A lysine on a short helix near the end of the target's chain was the most distinctive residue of this site, with a cluster of binder aspartates gathered around it. The target was a DUF3223 domain-containing protein from Pseudomonadota, and the binder was a 75-residue minibinder with two helices at the interface. All structures and outcomes described here were computed, and none was measured in an experiment.

Target sequence: MAKAQPIEIAGHEFARKADALAFMKVMLNRYRPGDIVSTVDGAFLVEALKRHPDATSKIGPGVRNFEVRSADYGTQCFWILRTDGSEERFSYKKCV

Starting binder: SEEERVERLLDEAVEELDRLDDILERKRRELRRIRENDPGRIPEAEREIARVRERMDRVWDLMPALTQRLDALEQ

The two are predicted to dock like this:
Amino acid sequence: MAKAQPIEIAGHEFARKADALAFMKVMLNRYRPGDIVSTVDGAFLVEALKRHPDATSKIGPGVRNFEVRSADYGTQCFWILRTDGSEERFSYKKCV
Amino acid sequence: SEEERVERLLDEAVEELDRLDDILERKRRELRRIRENDPGRIPEAEREIARVRERMDRVWDLMPALTQRLDALEQ
Repeated sequence: MAKAQPIEIAGHEFARKADALAFMKVMLNRYRPGDIVSTVDGAFLVEALKRHPDATSKIGPGVRNFEVRSADYGTQCFWILRTDGSEERFSYKKCV
Repeated sequence: SEEERVERLLDEAVEELDRLDDILERKRRELRRIRENDPGRIPEAEREIARVRERMDRVWDLMPALTQRLDALEQ
């Protein structure tokens, strides 16, 4: 089996998908539900979101910012706050 | 080789997380519909989500050791 391909997102180099996933899991866990994602983390997430299979529909008219919200069973997830005021959840796991 | 075996295990873990994430998303959509249309089924739907979450947690728990071992083997 060939060695896993490196991944580059927003200037960060990851040796493999597992490393990028871990990085974003750690990022998410720095927040609590209701928190607005920081500007630096948001810039990373914009670039990560472009890798999502549904990137076009997730981004829509444009990303204004991100928020963290509650999910099932005490978990949380990132939400896209779009420029037109609409909102949508995305899975960072799909962005690798 | 041991390096190849560990790489395969890590690839399988990443793929399993991706598959479980798809399942989880489908069950979240189903739960939303159940909450609106069939609230008597809410506890069952929540248990199904919990089971998927528990599997995902177990896969996540394996990944740091595999990554660390792979980093060491690639020295």

That lysine was the target's K94. The binder's first helix ran past it and the neighbouring K93 and R89, while the second reached from the target's D72 and Y73 to its R16. Each step below altered the binder and was compared with the baseline, the best design up to that point.

## Step 1: E7W and E74Y

Scored against the target, the E7W and E74Y variant showed a large loss in predicted affinity. In the baseline, the binder's E7 lay against the target's K3, and E74 formed a salt bridge with the target's R16. The variant could not be placed reliably, so its contacts were unknown. Aromatic rings may have suited this basic patch poorly, but neither substitution was tested alone.

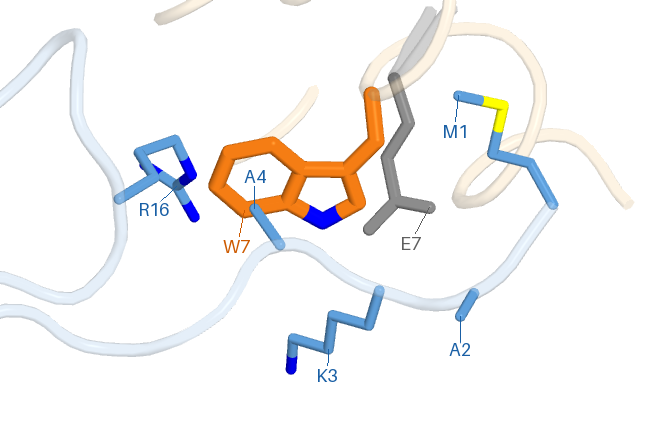
E7W laid onto the earlier design's pose near the target's K3, A4 and R16, with the old side chain gray, the new one orange and target residues blue. In every panel, a dashed line is a polar contact in that particular model; only those that persist from model to model count as bonds in the text.

## Step 2: L10Y and L24R

With L10Y and L24R, the binder was predicted to grip the target far worse. Its L10 had rested on the target's R16 and A18, while L24 only grazed the target's D72. No dependable model of the complex emerged. Tyrosine may have been too large for the first position, or arginine may have disturbed packing around the second.

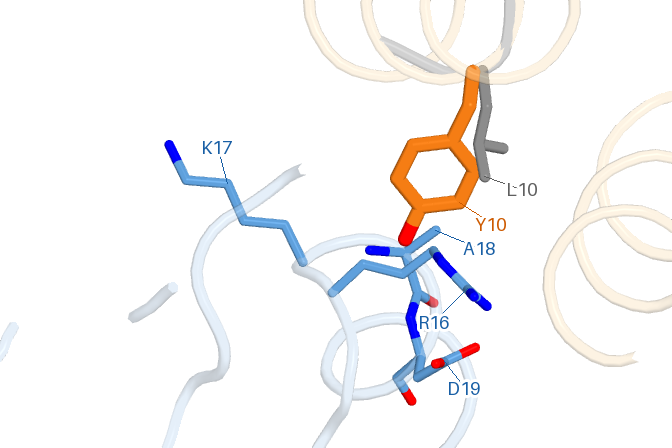
L10Y laid onto the earlier design's pose beside the target's R16, K17, A18 and D19.

## Step 3: D11W and E25G

As for D11W with E25G, the modelled binding was much looser. The binder's D11 had no consistent partner, but E25 had paired with the target's R89. Glycine removed that charge and tends to destabilize helices, a plausible cost. With the variant's position uncertain, however, a contribution from the tryptophan could not be excluded.

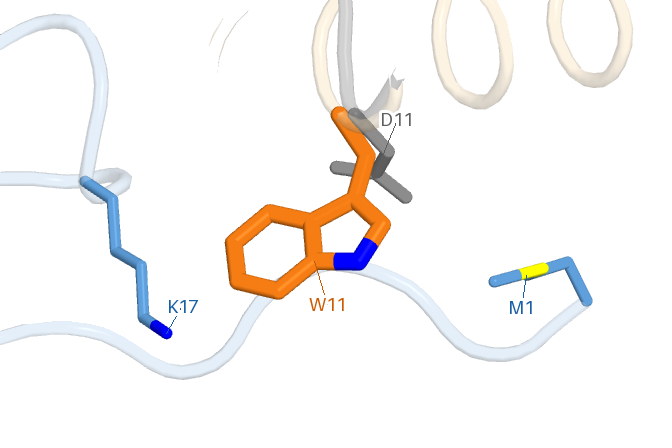
D11W laid onto the earlier design's pose near the target's M1 and K17.

## Step 4: E25Y and I49L

Judged against the baseline, E25Y with I49L sharply diminished predicted binding. Tyrosine removed the acid facing the target's R89, and leucine reshaped a side chain that had leaned on the target's D72 and Y73. The complex again could not be modelled with confidence. Both variants lacking E25 fared badly, which suggested that its salt bridge mattered, although each carried another substitution.

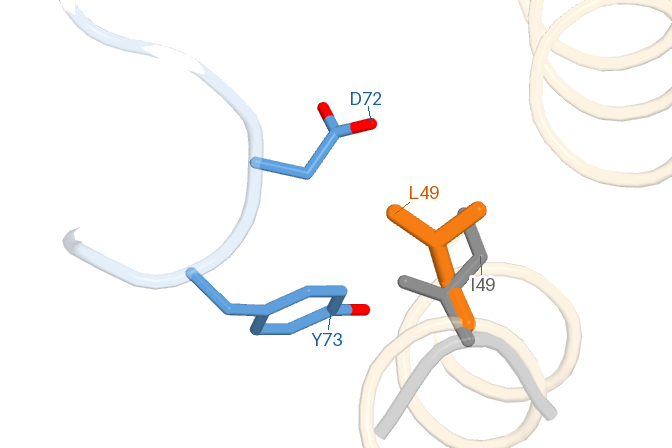
I49L beside the target's D72 and Y73.

## Step 5: D22W

Variant D22W suffered a large loss in computed affinity. The binder's D22 had formed a salt bridge with the target's K94, and the variant settled into no trustworthy arrangement. Here a single substitution was responsible. The likely reason was that a bulky, neutral ring could not replace a small acid next to the lysine's positive charge.

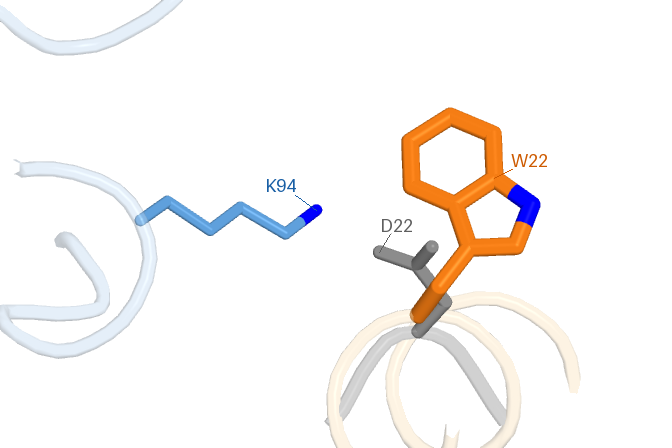
D22W beside the target's K94.

## Step 6: D22L and R53K

With D22L and R53K, the predicted grip was far weaker. Leucine gave up the salt bridge to the target's K94, while lysine kept the charge of an arginine that had lain against the target's T75. The new contacts could not be determined. The result fitted a need for an acid at binder position 22, without clearing R53K of blame.

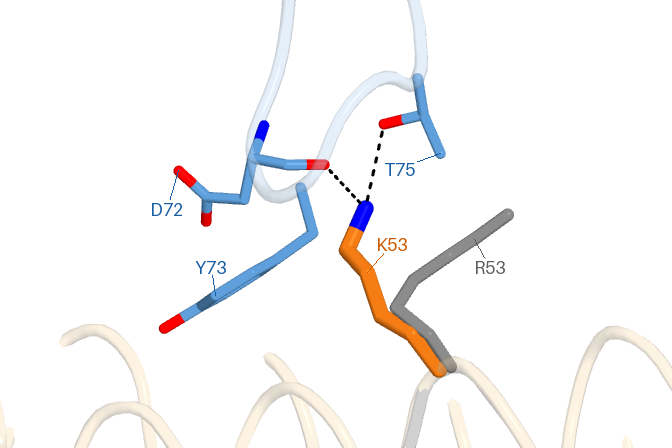
R53K near the target's D72, Y73 and T75.

## Step 7: D18E and D22E

For D18E with D22E, the prediction was looser binding. The binder's D18 had held the target's K94 through packing, a salt bridge and a hydrogen bond involving the backbone. E18 paired with the target's K17 instead, and E22 only brushed K94, where D22 had made a salt bridge.

The binder's E25 picked up a salt bridge to K94, but its D21 stopped packing there. Since glutamate keeps aspartate's charge and is longer by one methylene group, the loss suggested that reach mattered as well as charge, at one or both positions.

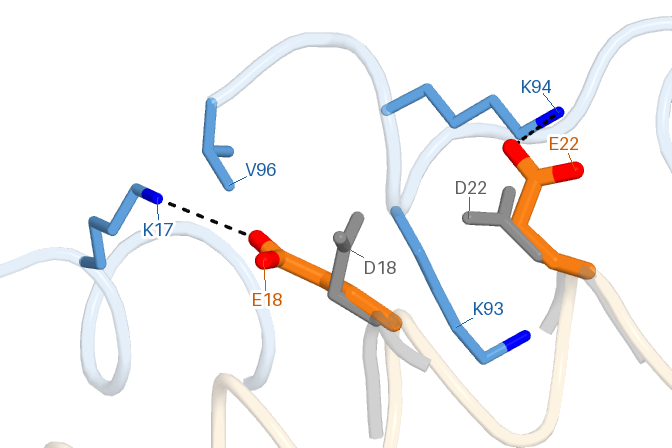
D18E and D22E among the target's K17, K93, K94 and V96.

## Step 8: L17F

Relative to the baseline, L17F greatly reduced predicted binding. The binder's L17 had made only glancing contact with the target's L21, yet phenylalanine left the complex without a reliable model. So light a contact did not explain the result. Perhaps the ring fitted poorly between the binder's helices and the target.

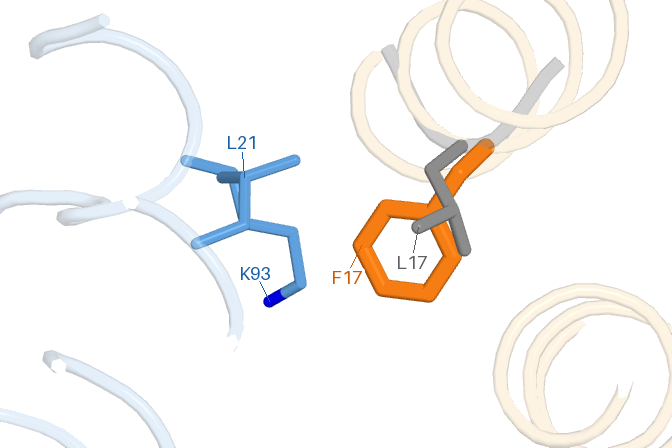
L17F laid onto the earlier design's pose near the target's L21 and K93.

## Step 9: L70A and E74Q

Variant L70A with E74Q achieved a large gain in predicted affinity. The binder's L70 had packed against the target's R16, and E74 had formed a salt bridge with it. Afterwards, A70 and Q74 only skimmed R16, with Q74 also lightly touching the target's A4. Meanwhile, the binder's E7 gained a salt bridge to R16 and packing against A4.

Reducing bulk and charge on the second helix may have freed the arginine to pair with the first. That apparently outweighed a new approach between like charges, the binder's D71 and the target's D19. Neither substitution could be credited alone, and both were carried into the new baseline.

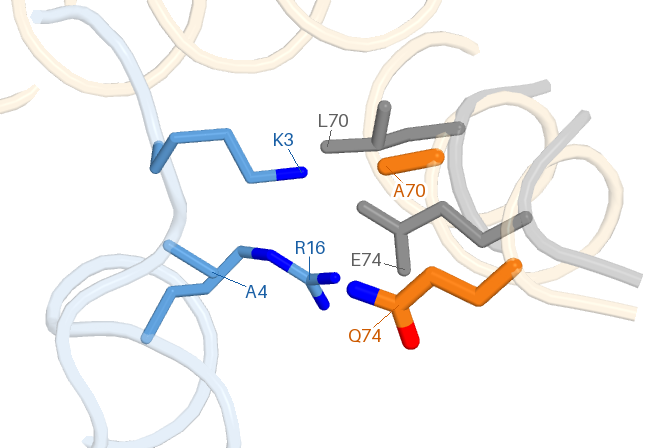
L70A and E74Q near the target's K3, A4 and R16.

## Step 10: E3F

With E3F, the binder was expected to hold the target less well. Neither glutamate nor phenylalanine kept a steady contact with the target, so contacts offered no explanation. Losing negative charge near a basic surface was one possibility. E3 was retained.

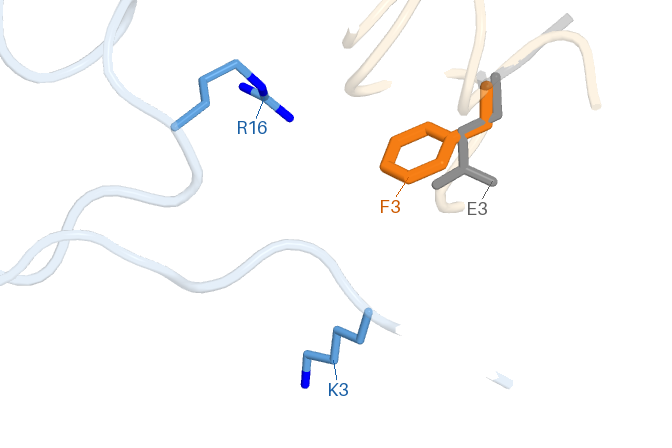
E3F with the target's K3 and R16.

## Step 11: L17A

In the case of L17A, modelled binding was far looser. The binder's L17 had lightly touched the target's L21 and K93, and the alanine variant could not be positioned with any certainty. Both a larger and a smaller side chain had now done badly here. Leucine probably filled a space that supported the interface, despite its slight direct contact.

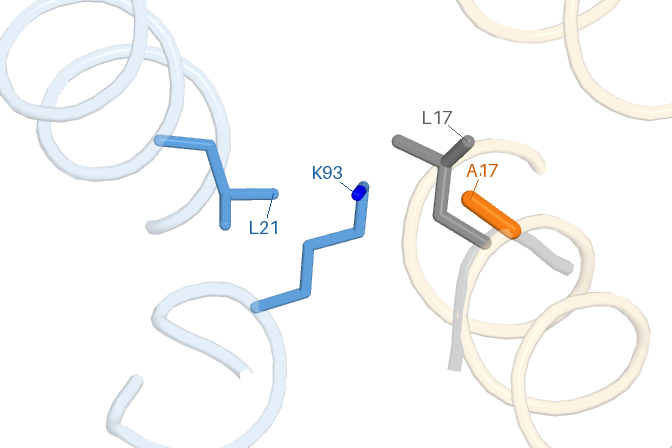
L17A near the target's L21 and K93.

## Step 12: R53H

Compared with the baseline, R53H improved predicted binding. The binder's R53 had packed only on the target's T75. Histidine kept that contact, added packing against the target's Y73 and formed a hydrogen bond with its D72. A compact polar ring seemed to suit this spot, offering both a flat face and a hydrogen-bonding nitrogen.

The gain came even though the binder's D21 lost its packing and salt bridge with the target's K93, and the binder's R28 stopped packing on D72. R53H joined L70A and E74Q in the baseline.

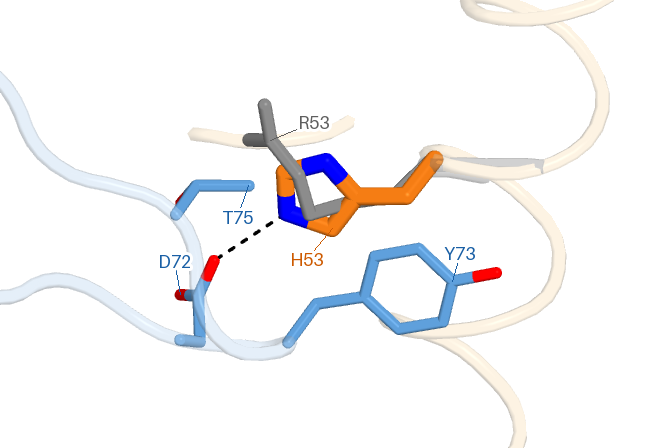
R53H beside the target's D72, Y73 and T75.

## Step 13: R8S

Variant R8S showed essentially no change in computed affinity. The binder's R8 had just reached the target's M1 and A2, and serine kept a faint contact with A2. This peripheral position appeared to contribute little, and the baseline kept its arginine.

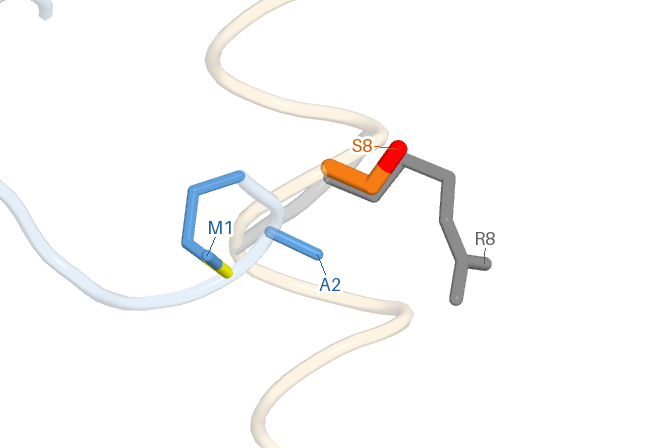
R8S near the target's M1 and A2.

## Step 14: I49Y

With I49Y, the modelled grip on the target was much worse. The binder's I49 had rested on the target's D72, and tyrosine contacted both D72 and Y73. Elsewhere, the binder's D21 regained its contacts with the target's K93, its R35 formed a salt bridge with D72, and D72 lost both the salt bridge from the binder's R28 and the hydrogen bond from H53.

The larger ring may have displaced these partners of D72. Added contacts evidently did not make up for the disruption, and I49 stayed.

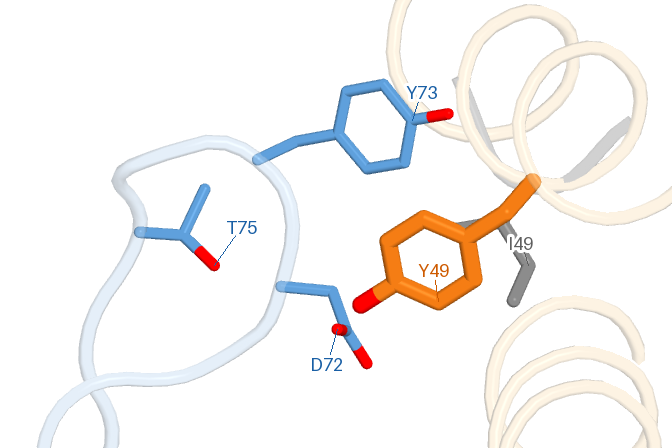
I49Y beside the target's D72, Y73 and T75.

## Step 15: E4H

As for E4H, the binder was predicted to bind about as tightly as the baseline. Its E4 had lain against the target's A2, whereas histidine found no lasting partner. That contact at the tip of the target's chain seemed dispensable, but the substitution brought no advantage and was not kept.

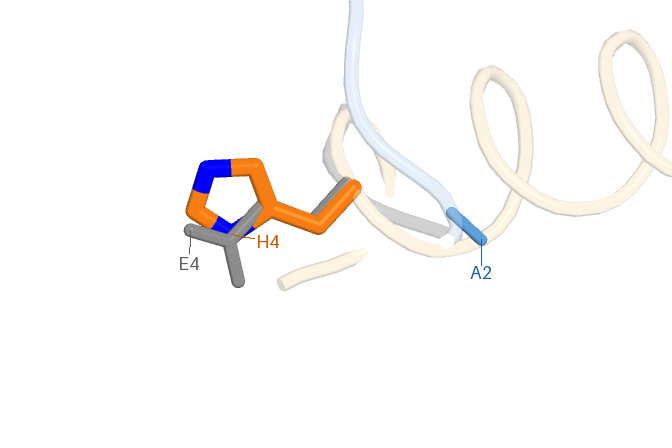
E4H near the target's A2.

## Step 16: D22Y

Judged against the baseline, D22Y weakened predicted binding. Tyrosine only grazed the target's K94, where aspartate had formed a salt bridge. The binder's D21 and M56 gained contacts with the target's K93, while its E7 lost packing on K3 and its W60 lost packing on Y92. Every variant that replaced D22 had lost that pairing or lacked a reliable model, pointing to a preference for a short acid.

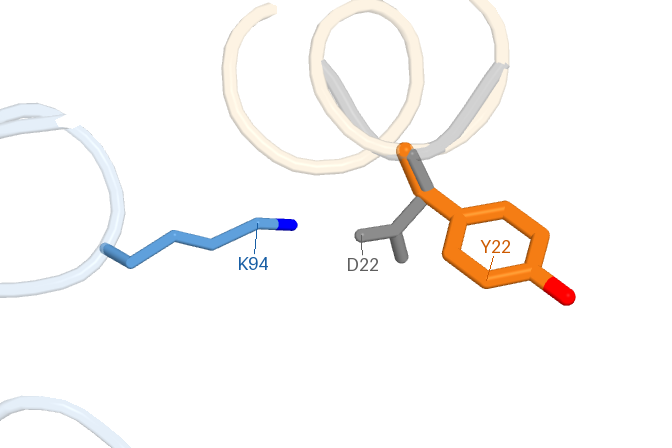
D22Y beside the target's K94.

## Step 17: D21Y

Variant D21Y showed a steep drop in predicted affinity. The binder's D21 had made a hydrogen bond with the target's S91 and packed against K94. No credible placement was found for the variant. Tyrosine can also form hydrogen bonds, but its hydroxyl lies much farther from the backbone, so it probably could not take over aspartate's role. D21 remained.

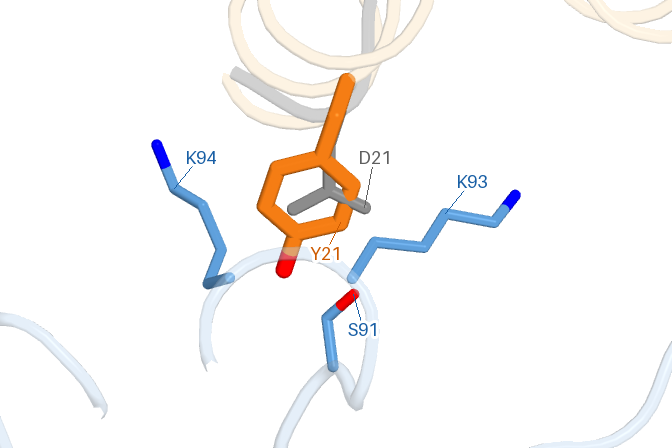
D21Y among the target's S91, K93 and K94.

## What the target asked of a binder

The best design carried R53H, L70A and E74Q. Its predicted binding was far better than that of the starting binder, and its interface was modelled with confidence.

Final binder: SEEERVERLLDEAVEELDRLDDILERKRRELRRIRENDPGRIPEAEREIARVHERMDRVWDLMPALTQRADALQQ

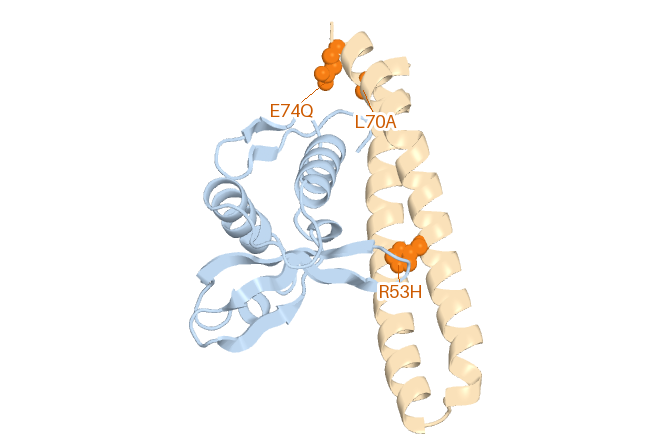
The whole final complex, with the target pale blue, the binder pale orange and side chains that differ from the start shown as orange spheres.

The predictions favored short acids at binder positions 18, 21 and 22, facing the target's S91 and K94, with the clearest evidence at 21 and 22. E25, opposite the target's R89, also seemed worth keeping. Leucine was preferred at binder position 17. The binder's L10, V14, W60 and M63 supplied nonpolar packing across the target's A18, L21 and Y92, although none was tested alone.

Around the target's D72 and Y73, the models favored histidine at binder position 53 and isoleucine at 49, with the binder's R28 providing a salt bridge. Near the target's R16, they favored alanine at 70 together with neutral glutamine at 74, leaving the binder's E7 and D71 to pair with the arginine. Binder positions 4 and 8 tolerated the substitutions tried.

The main things to avoid were removing or lengthening the acids around K94 and adding large aromatic side chains. Every variant that introduced phenylalanine, tyrosine or tryptophan was predicted to bind worse than its baseline.